# A nanobody against arsenate reductase, step by step

The target is arsenate reductase from Alphaproteobacteria; the sequence shown may be one domain of it. The binder is a nanobody.

Target sequence: MVLYGLKTCDTCRKALKALNADFVDVRADGVPQEVLAEAQAHFGDRLLNTRSTTWREMDEAARQGAPLDLIAAHPTLMKRPLIVDGDQMYLGWDKATQAALGA

Starting binder sequence: DVQLVESGGGLVNPGGSLRLSCAASGRTSSIISSGWFRQAPGKEREFVVAIMNDGVTEDAVSLEGRFTISRDNAKNTVYLQINSLRPEDTAVYYCASRTTPTDYDVEYEGYYEYWGQGTLVTVSS

This is the structural model for those sequences.
């Protein structure tokens, strides 16, 4: 089980306390391209974090880029945590995700 | 019910160093994170650095590691060490803190619930 997120994200920190997962700091290490592509297939528009400071500072032309290209260039644009457990993916730390993962 | 008071600002020469202090009072045991922001004249307030209650830190990449946050829990005080000061570091520096978890990033002003009044740092040109 791998959790992709930020070391200073409150939700990621809460999820890590509840899970036995390996943490990947996406700011430092990014997200593997194949993981991003699979996540976009699962979650679509939910994957992009438009509440980030990075999004707010982008001009309108930059925001029109492909979501995967934007997240590859700016990992903080990915909604977090992204949790990968075998063939299963989860996005965020809502009650449904917590129940599915036995947290 | 957390109060924050910054101190330590002043006039410094380029290349110098300065340490700012942020003294917290009130419900200080509830603080989960603290951060520093700055606002230069005519600019928007920008993120400098943050520290979580377990010592994990995040700093603005554009500041090239010249800004270091630390904490003294016995004094309920957070520090900002500024090294290799440049004229463009001239700004009002604000301390901020949060007590409850949220989905916002620590770089975002809206993450923080409590703010100090600011302390002015002037770097001569």
């Amino acid at each position: 089980m791998v959790l992709y997120g930020l070391k200073t994200c409150d939700t990621c920190r809460k999820a890590l306390k509840a899970l036995n997962a390996d943490f990947v700091d996406v700011r430092a290490d990014g997200v593997p391209q194949e993981v991003l592509a699979e996540a976009q297939a699962h979650f679509g528009d939910r994957l992009l974090n438009t509440r980030s400071t990075t999004w707010r500072e982008m001009d309108e032309a930059a925001r029109q880029g492909a979501p995967l290209d934007l997240i590859a260039a700016h990992p903080t644009l990915m909604k977090r945590p992204l949790i990968v457990d075998g063939d299963q993916m989860y996005l965020g730390w809502d009650k449904a995700t917590q129940a599915a993962l036995g947290a | 019910d957390v109060q924050l008071v910054e101190s330590g600002g002043g006039l410094v020469n380029p290349g110098g160093s300065l340490r700012l202090s942020c003294a917290a009072s009130g419900r200080t045991s509830s603080i989960i994170s603290s951060g520093w922001f700055r606002q230069a004249p005519g600019k928007e307030r920008e993120f400098v650095v943050a520290i979580m209650n377990d010592g994990v830190t995040e700093d603005a990449v554009s500041l090239e590691g010249r800004f270091t946050i630390s904490r003294d829990n016995a004094k309920n005080t957070v520090y900002l060490q500024i090294n290799s000061l440049r004229p463009e570091d001239t700004a009002v520096y604000y301390c901020a803190s949060r007590t409850t978890p949220t989905d916002y990033d620590v770089e975002y002003e809206g993450y923080y619930e409590y703010w100090g009044q600011g302390t002015l740092v002037t770097v001569s040109s």

No laboratory measurement supports the structures or the binding outcomes below; both were computed.

## Step 1

For p.Ile32Leu (CDR1) with p.Thr102Pro and p.Tyr108Ile (both CDR3), binding to the target was predicted to be far lower, so the starting design stayed the best design so far. In it, Ile32 grazed the target's Asp10, the backbone of Thr102 hydrogen-bonded to Asp10, and Tyr108 lay against the target's Arg56. The variant's complex was too uncertain to show what replaced these contacts. Proline cannot donate a backbone hydrogen bond and stiffens a loop, which may have contributed.

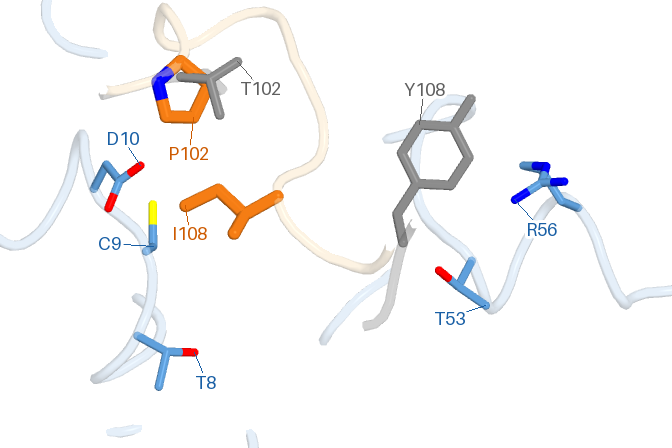
Close-up of p.Tyr108Ile and p.Thr102Pro, laid onto the earlier design's pose, with the old side chains gray, the new ones orange, and target residues including Asp10 and Arg56 blue. Only one of the repeated predictions is pictured each time, with dashes for its possible hydrogen bonds; a bond that most other predictions lack is treated as absent in the text.

## Step 2

Given p.Ile32Leu, p.Tyr104Gln and p.Tyr111Phe, the model expected diminished binding, and the starting design was kept. Tyr104 and Tyr111 are both in CDR3. Before the change, Tyr104 rested on the target's Arg51, while Tyr111 packed against Asp10 and hydrogen-bonded to it. No reliable pose showed the new contacts. Phenylalanine lacks tyrosine's hydroxyl, so a weaker link to Asp10 is a plausible part of the loss.

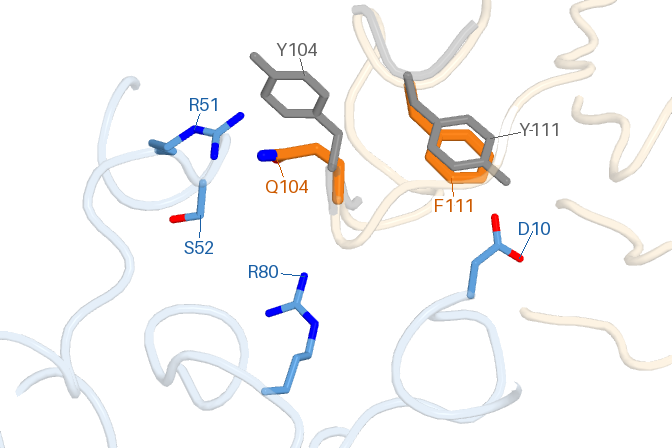
Close-up of p.Tyr104Gln and p.Tyr111Phe, with the target's Asp10, Arg51, Ser52 and Arg80.

## Step 3

Next came p.Glu58His (CDR2), p.Thr102Ser and p.Tyr104Glu; against the best design so far, the trio was predicted to bind more strongly and was carried forward. His58 still packed on the target's Arg27 but lost glutamate's salt bridge, which the binder's Asp105 now made instead of its earlier one with Arg80. Ser102 kept its backbone hydrogen bond to Asp10 and added backbone pairing with Asp10 and Thr11. Glu104 only brushed Arg51 and Arg80. An acidic residue near two arginines may have helped, though nothing separates the three mutations.

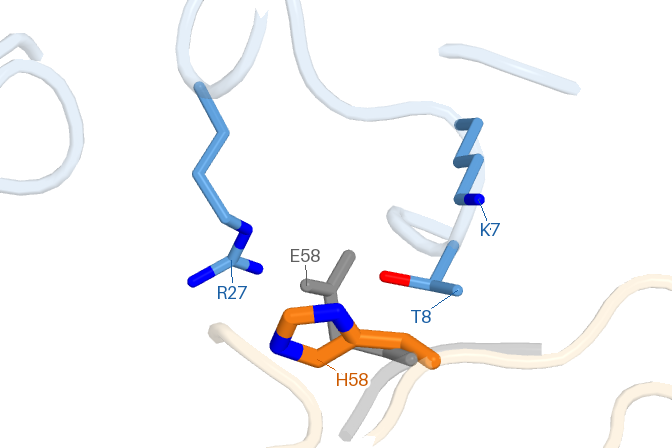
Close-up of p.Glu58His, with the target's Lys7, Thr8 and Arg27.

## Step 4

With p.Tyr108Asp and p.Gly110Gln engineered into CDR3, the target was predicted to find the binder a tighter partner, and both mutations were kept. Tyr108 had packed on the target's Thr53. Asp108 touched Ser52 and Thr53, and its side chain hydrogen-bonded to Thr53's side chain and backbone. Gly110 had made no steady contact; Gln110's side chain reached the backbone of Arg51. These polar replacements probably suited a polar patch, even though the binder's Glu44 now sat near the like-charged Glu57.

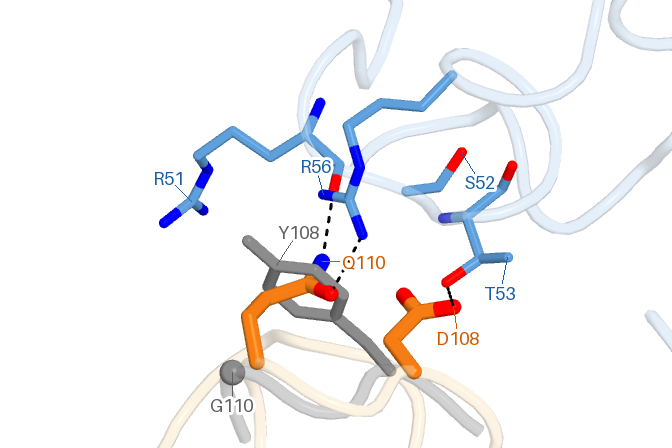
Close-up of p.Tyr108Asp and p.Gly110Gln, with the target's Arg51, Ser52, Thr53 and Arg56.

## Step 5

For p.Val56Gly (CDR2) and p.Glu107Gln (CDR3), binding was predicted to be far lower, and the mutations were dropped. Val56 had packed on the target's Lys7, and Glu107 had formed a salt bridge with Arg27. The new contacts could not be read with confidence. Glutamine is neutral and cannot form that salt bridge, a likely contributor, but the pair was tested together.

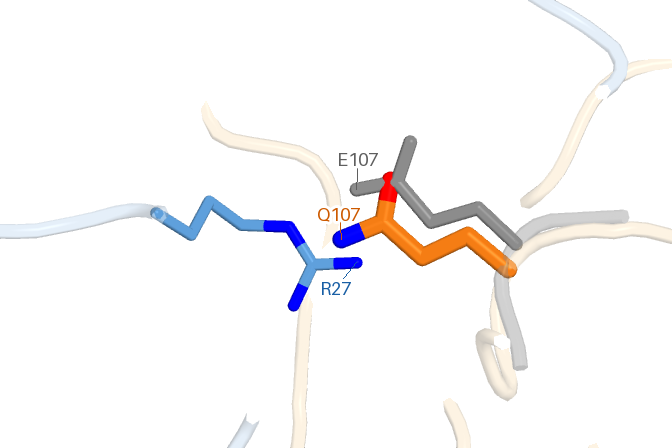
Close-up of p.Glu107Gln, laid onto the earlier design's pose, with the target's Arg27.

## Step 6

Given p.Ile32Ser, p.Ser33His and p.Met52Leu, the model expected severely diminished binding, so the best design so far was unchanged. Ser32 lost Ile32's light touch on Asp10, while His33, also in CDR1, gained a hydrogen bond to that residue. In CDR2, Leu52 packed on the target's Thr8 and Arg13 just as Met52 had. The contacts do not account for so large a drop.

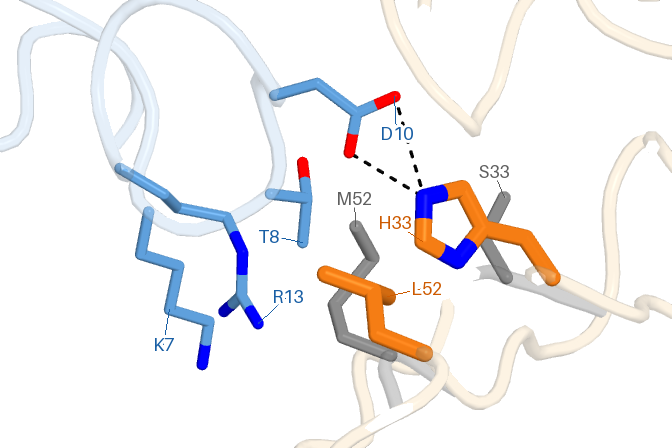
Close-up of p.Met52Leu and p.Ser33His, with the target's Lys7, Thr8, Asp10 and Arg13.

## Step 7

Set against the best design so far, p.Ser33His with p.Glu107Gln was predicted to be weaker, and it was not adopted. His33 packed on and hydrogen-bonded to Asp10, where Ser33 had made no steady contact. Gln107, however, only skimmed Thr8 and Arg27, without the salt bridge. The binder's Val56 and Thr57 also lost their contacts with Lys7. The missing charge pair may have outweighed the gain at Asp10.

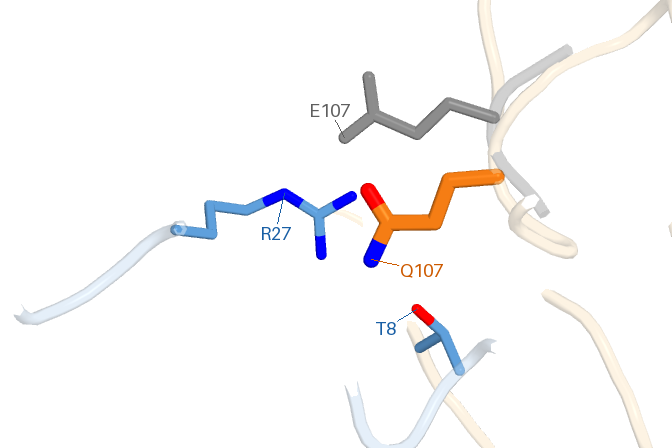
Close-up of p.Glu107Gln, with the target's Thr8 and Arg27.

## Step 8

With p.Met52Ser, p.His58Trp and p.Tyr111Arg engineered in, the target was predicted to find the binder a much looser partner, and the previous design stood. Met52 had packed on Thr8 and Arg13, His58 on Arg27, and Tyr111 on Asp10 with a hydrogen bond. The new arrangement could not be modelled confidently. Serine offers much less surface for packing than methionine, one possible cause among three changes.

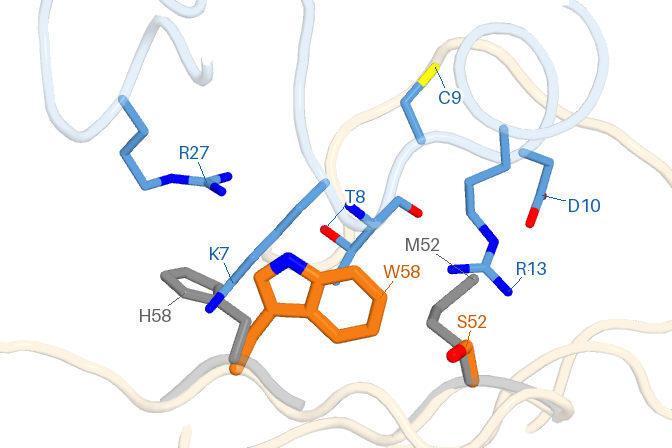
Close-up of p.His58Trp and p.Met52Ser, laid onto the earlier design's pose, with target residues including Thr8, Asp10, Arg13 and Arg27.

## Step 9

For p.Met52Val, p.Asp108Ile and p.Glu109Val, binding was predicted to be far lower, and none was retained. Val52 still packed on Thr8 and Arg13. Ile108, by contrast, barely met Thr53, losing Asp108's hydrogen bonds, and Val109 lost the faint contact Glu109 had made there. Gln110's bond to the backbone of Arg51 went too. A greasy side chain cannot replace aspartate's hydrogen bonds, which probably mattered here.

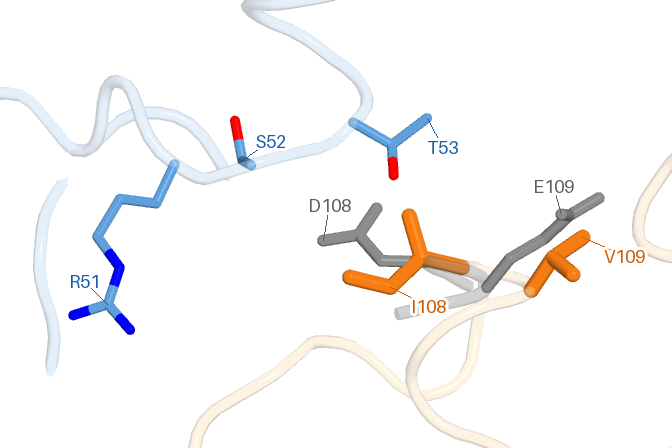
Close-up of p.Asp108Ile and p.Glu109Val, with the target's Arg51, Ser52 and Thr53.

## Step 10

Given p.Asp108Glu and p.Tyr111Ile, the model expected essentially unaltered binding, and the existing design was retained. Glu108 kept the contacts with Ser52 and Thr53 and added a salt bridge with the target's Arg56. Ile111 lost both the packing and the hydrogen bond at Asp10, although the binder's Arg98 now formed a salt bridge there. Gains and losses may have cancelled out.

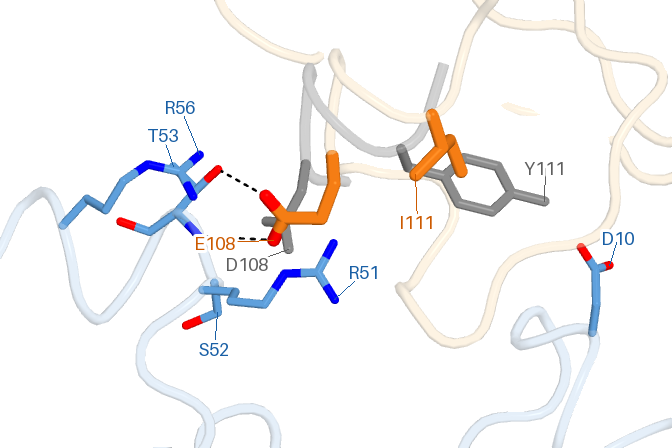
Close-up of p.Asp108Glu and p.Tyr111Ile, with the target's Asp10, Arg51, Ser52, Thr53 and Arg56.

## Step 11

The next CDR3 mutations were p.Pro101Leu, p.Asp103Lys and p.Val106Arg; compared with the best design so far, they were predicted to be far weaker and were discarded. Pro101 had packed on the target's Lys14 and Val106 on Thr8. Asp103 had paired with Arg51 by charge and, through its backbone, hydrogen-bonded to Thr11 and Arg80. No trustworthy pose emerged. Lysine would put like charge near Arg51, a plausible reason for some of the loss.

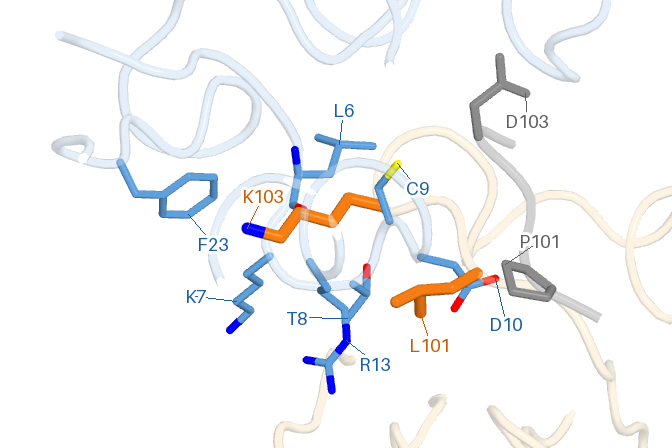
Close-up of p.Asp103Lys and p.Pro101Leu, laid onto the earlier design's pose, with target residues including Lys7, Asp10 and Arg13.

## Step 12

With p.Met52Leu, p.Val56Gly and p.Val106Ala engineered in, the target was predicted to find the binder a tighter partner, and all three were carried forward. Leu52 held Met52's packing on Thr8 and Arg13. Gly56 gave up Val56's contact with Lys7 and only grazed Arg13. Ala106 still packed on Thr8 and gained backbone pairing with it. His58 moved from Arg27 to Thr8, and Asp105 hydrogen-bonded to Thr8. Smaller side chains may have allowed a closer fit, but the mutations were not separated.

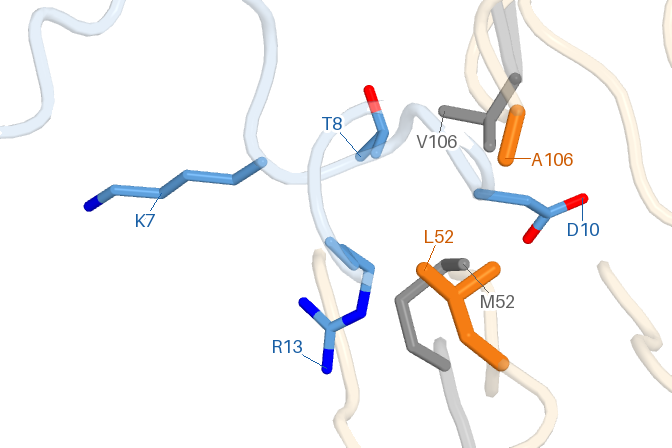
Close-up of p.Met52Leu and p.Val106Ala, with the target's Lys7, Thr8, Asp10 and Arg13.

## Step 13

For p.Ser33His and p.Thr100Lys, binding was predicted to be far lower, so neither was kept. Ser33 had brushed Asp10; His33 hydrogen-bonded to it. Lys100, in CDR3, touched Asp10 as lightly as Thr100 had. Elsewhere, Leu52 lost its packing on Thr8, and Ser102 lost a backbone hydrogen bond to Thr11. These losses may contribute, but the contacts do not clearly explain the size of the drop.

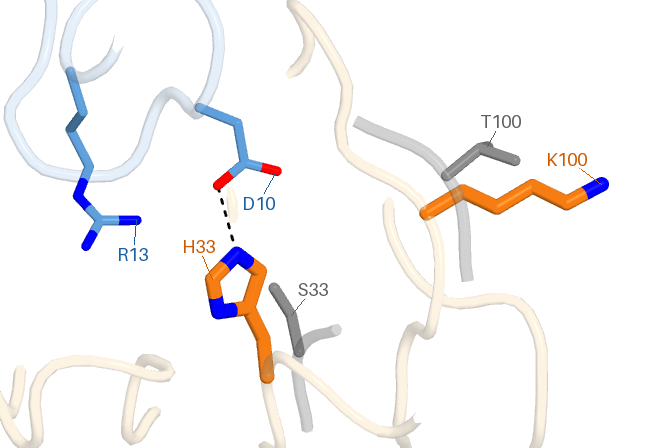
Close-up of p.Ser33His and p.Thr100Lys, with the target's Asp10 and Arg13.

## Step 14

Given p.Ser33His and p.Glu107Gln, now on the updated design, the model expected much diminished binding, and the pair was rejected. Glu107 had both packed on Arg27 and formed a salt bridge with it, while Ser33 had lightly touched Asp10. The replacement contacts were too uncertain to describe. Losing the negative charge opposite Arg27 again offers a reasonable partial explanation.

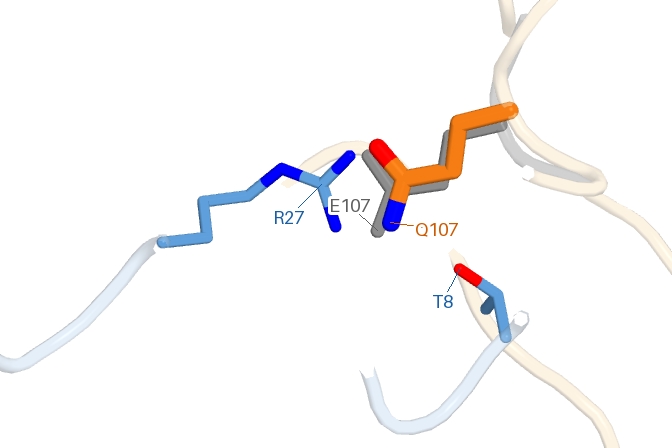
Close-up of p.Glu107Gln, with the target's Thr8 and Arg27.

## Step 15

When p.Tyr111Ala joined p.Ser33His and p.Glu107Gln, the trio was predicted to be weaker than the best design so far, and was set aside. His33 packed on and hydrogen-bonded to Asp10, but Ala111 lost Tyr111's contacts with that same residue. Gln107 merely grazed Thr8 and Arg27. Glu104 gained a salt bridge with Arg80, which evidently did not make up the predicted shortfall.

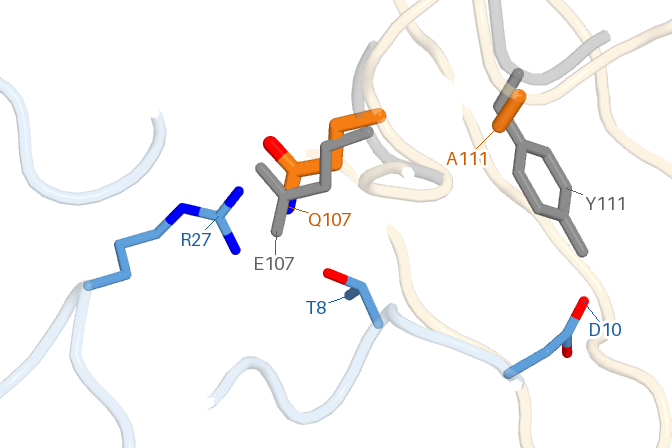
Close-up of p.Glu107Gln and p.Tyr111Ala, with the target's Thr8, Asp10 and Arg27.

## Step 16

With p.Ser33His, p.Thr100Lys and p.Glu107Gln engineered in, the target was predicted to find the binder a far looser partner, and the design was left as it was. His33 again engaged Asp10, and Lys100 still only brushed it. Gln107 kept its packing on Arg27 but not the salt bridge, suggesting that contact without charge was not enough.

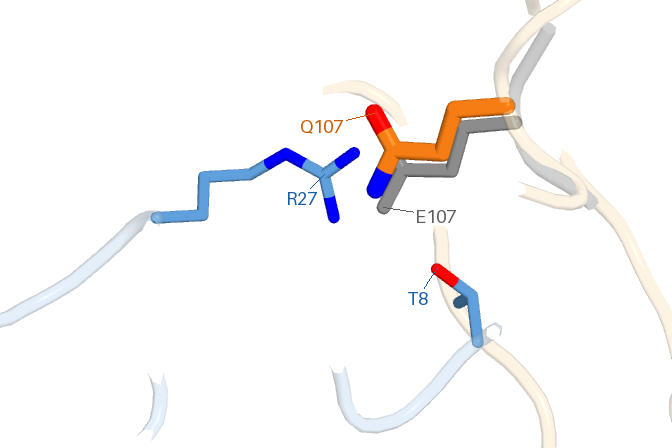
Close-up of p.Glu107Gln, with the target's Thr8 and Arg27.

## Step 17

For p.Ser102Tyr, p.Gln110Lys and p.Tyr111His, binding was predicted to be far lower, and the mutations were not taken up. Tyr102 packed on Arg51 but lost Ser102's backbone hydrogen bonds to Asp10 and Thr11. Lys110 packed on Thr53, giving up Gln110's hydrogen bond to Arg56, and His111 made no steady contact in place of Tyr111's at Asp10. Lost hydrogen bonds, and a positive charge added near arginines, may both have counted.

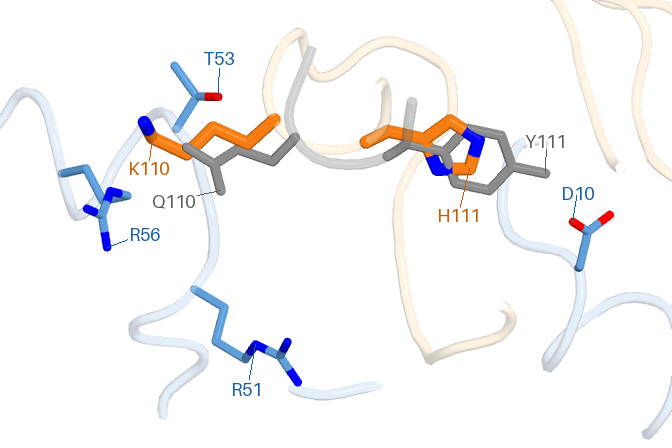
Close-up of p.Gln110Lys and p.Tyr111His, with the target's Asp10, Arg51, Thr53 and Arg56.

The best design overall was therefore the one from step 12, predicted to bind far better than the start, with moderate confidence in its interface.

Final binder sequence: DVQLVESGGGLVNPGGSLRLSCAASGRTSSIISSGWFRQAPGKEREFVVAILNDGGTHDAVSLEGRFTISRDNAKNTVYLQINSLRPEDTAVYYCASRTTPSDEDAEDEQYYEYWGQGTLVTVSS

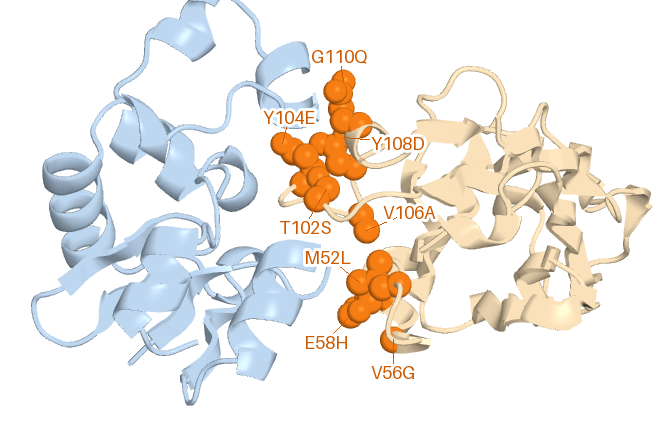
The whole final complex, with the target pale blue, the binder pale orange, and the side chains that differ from the start shown as orange spheres.

## What this target wants from a binder

The predictions favor an acidic CDR3 facing the target's arginines. Glu107 pairs with Arg27, and every design with glutamine there was predicted to be worse, though always alongside other mutations. Asp105 also pairs with Arg27, and Glu104 with Arg51. At 108, aspartate or glutamate suits Thr53, while isoleucine appeared only in poor designs. Position 110 favors neutral, polar glutamine over lysine.

Around Thr8, compact side chains look best: leucine at 52 and alanine at 106. Leucine at 52 also appeared in a failed combination, so it is no guarantee. At 102, small serine accompanies backbone bonding to Asp10 and Thr11; proline and tyrosine fared badly in company.

Tyr111 makes good contacts with Asp10, but its importance is unsettled, since isoleucine there came with unchanged predicted binding. Histidine at 33 is best avoided: it reached Asp10, yet every combination containing it was predicted to be weaker. Lysine or arginine in CDR3 also appeared only in designs predicted to be worse.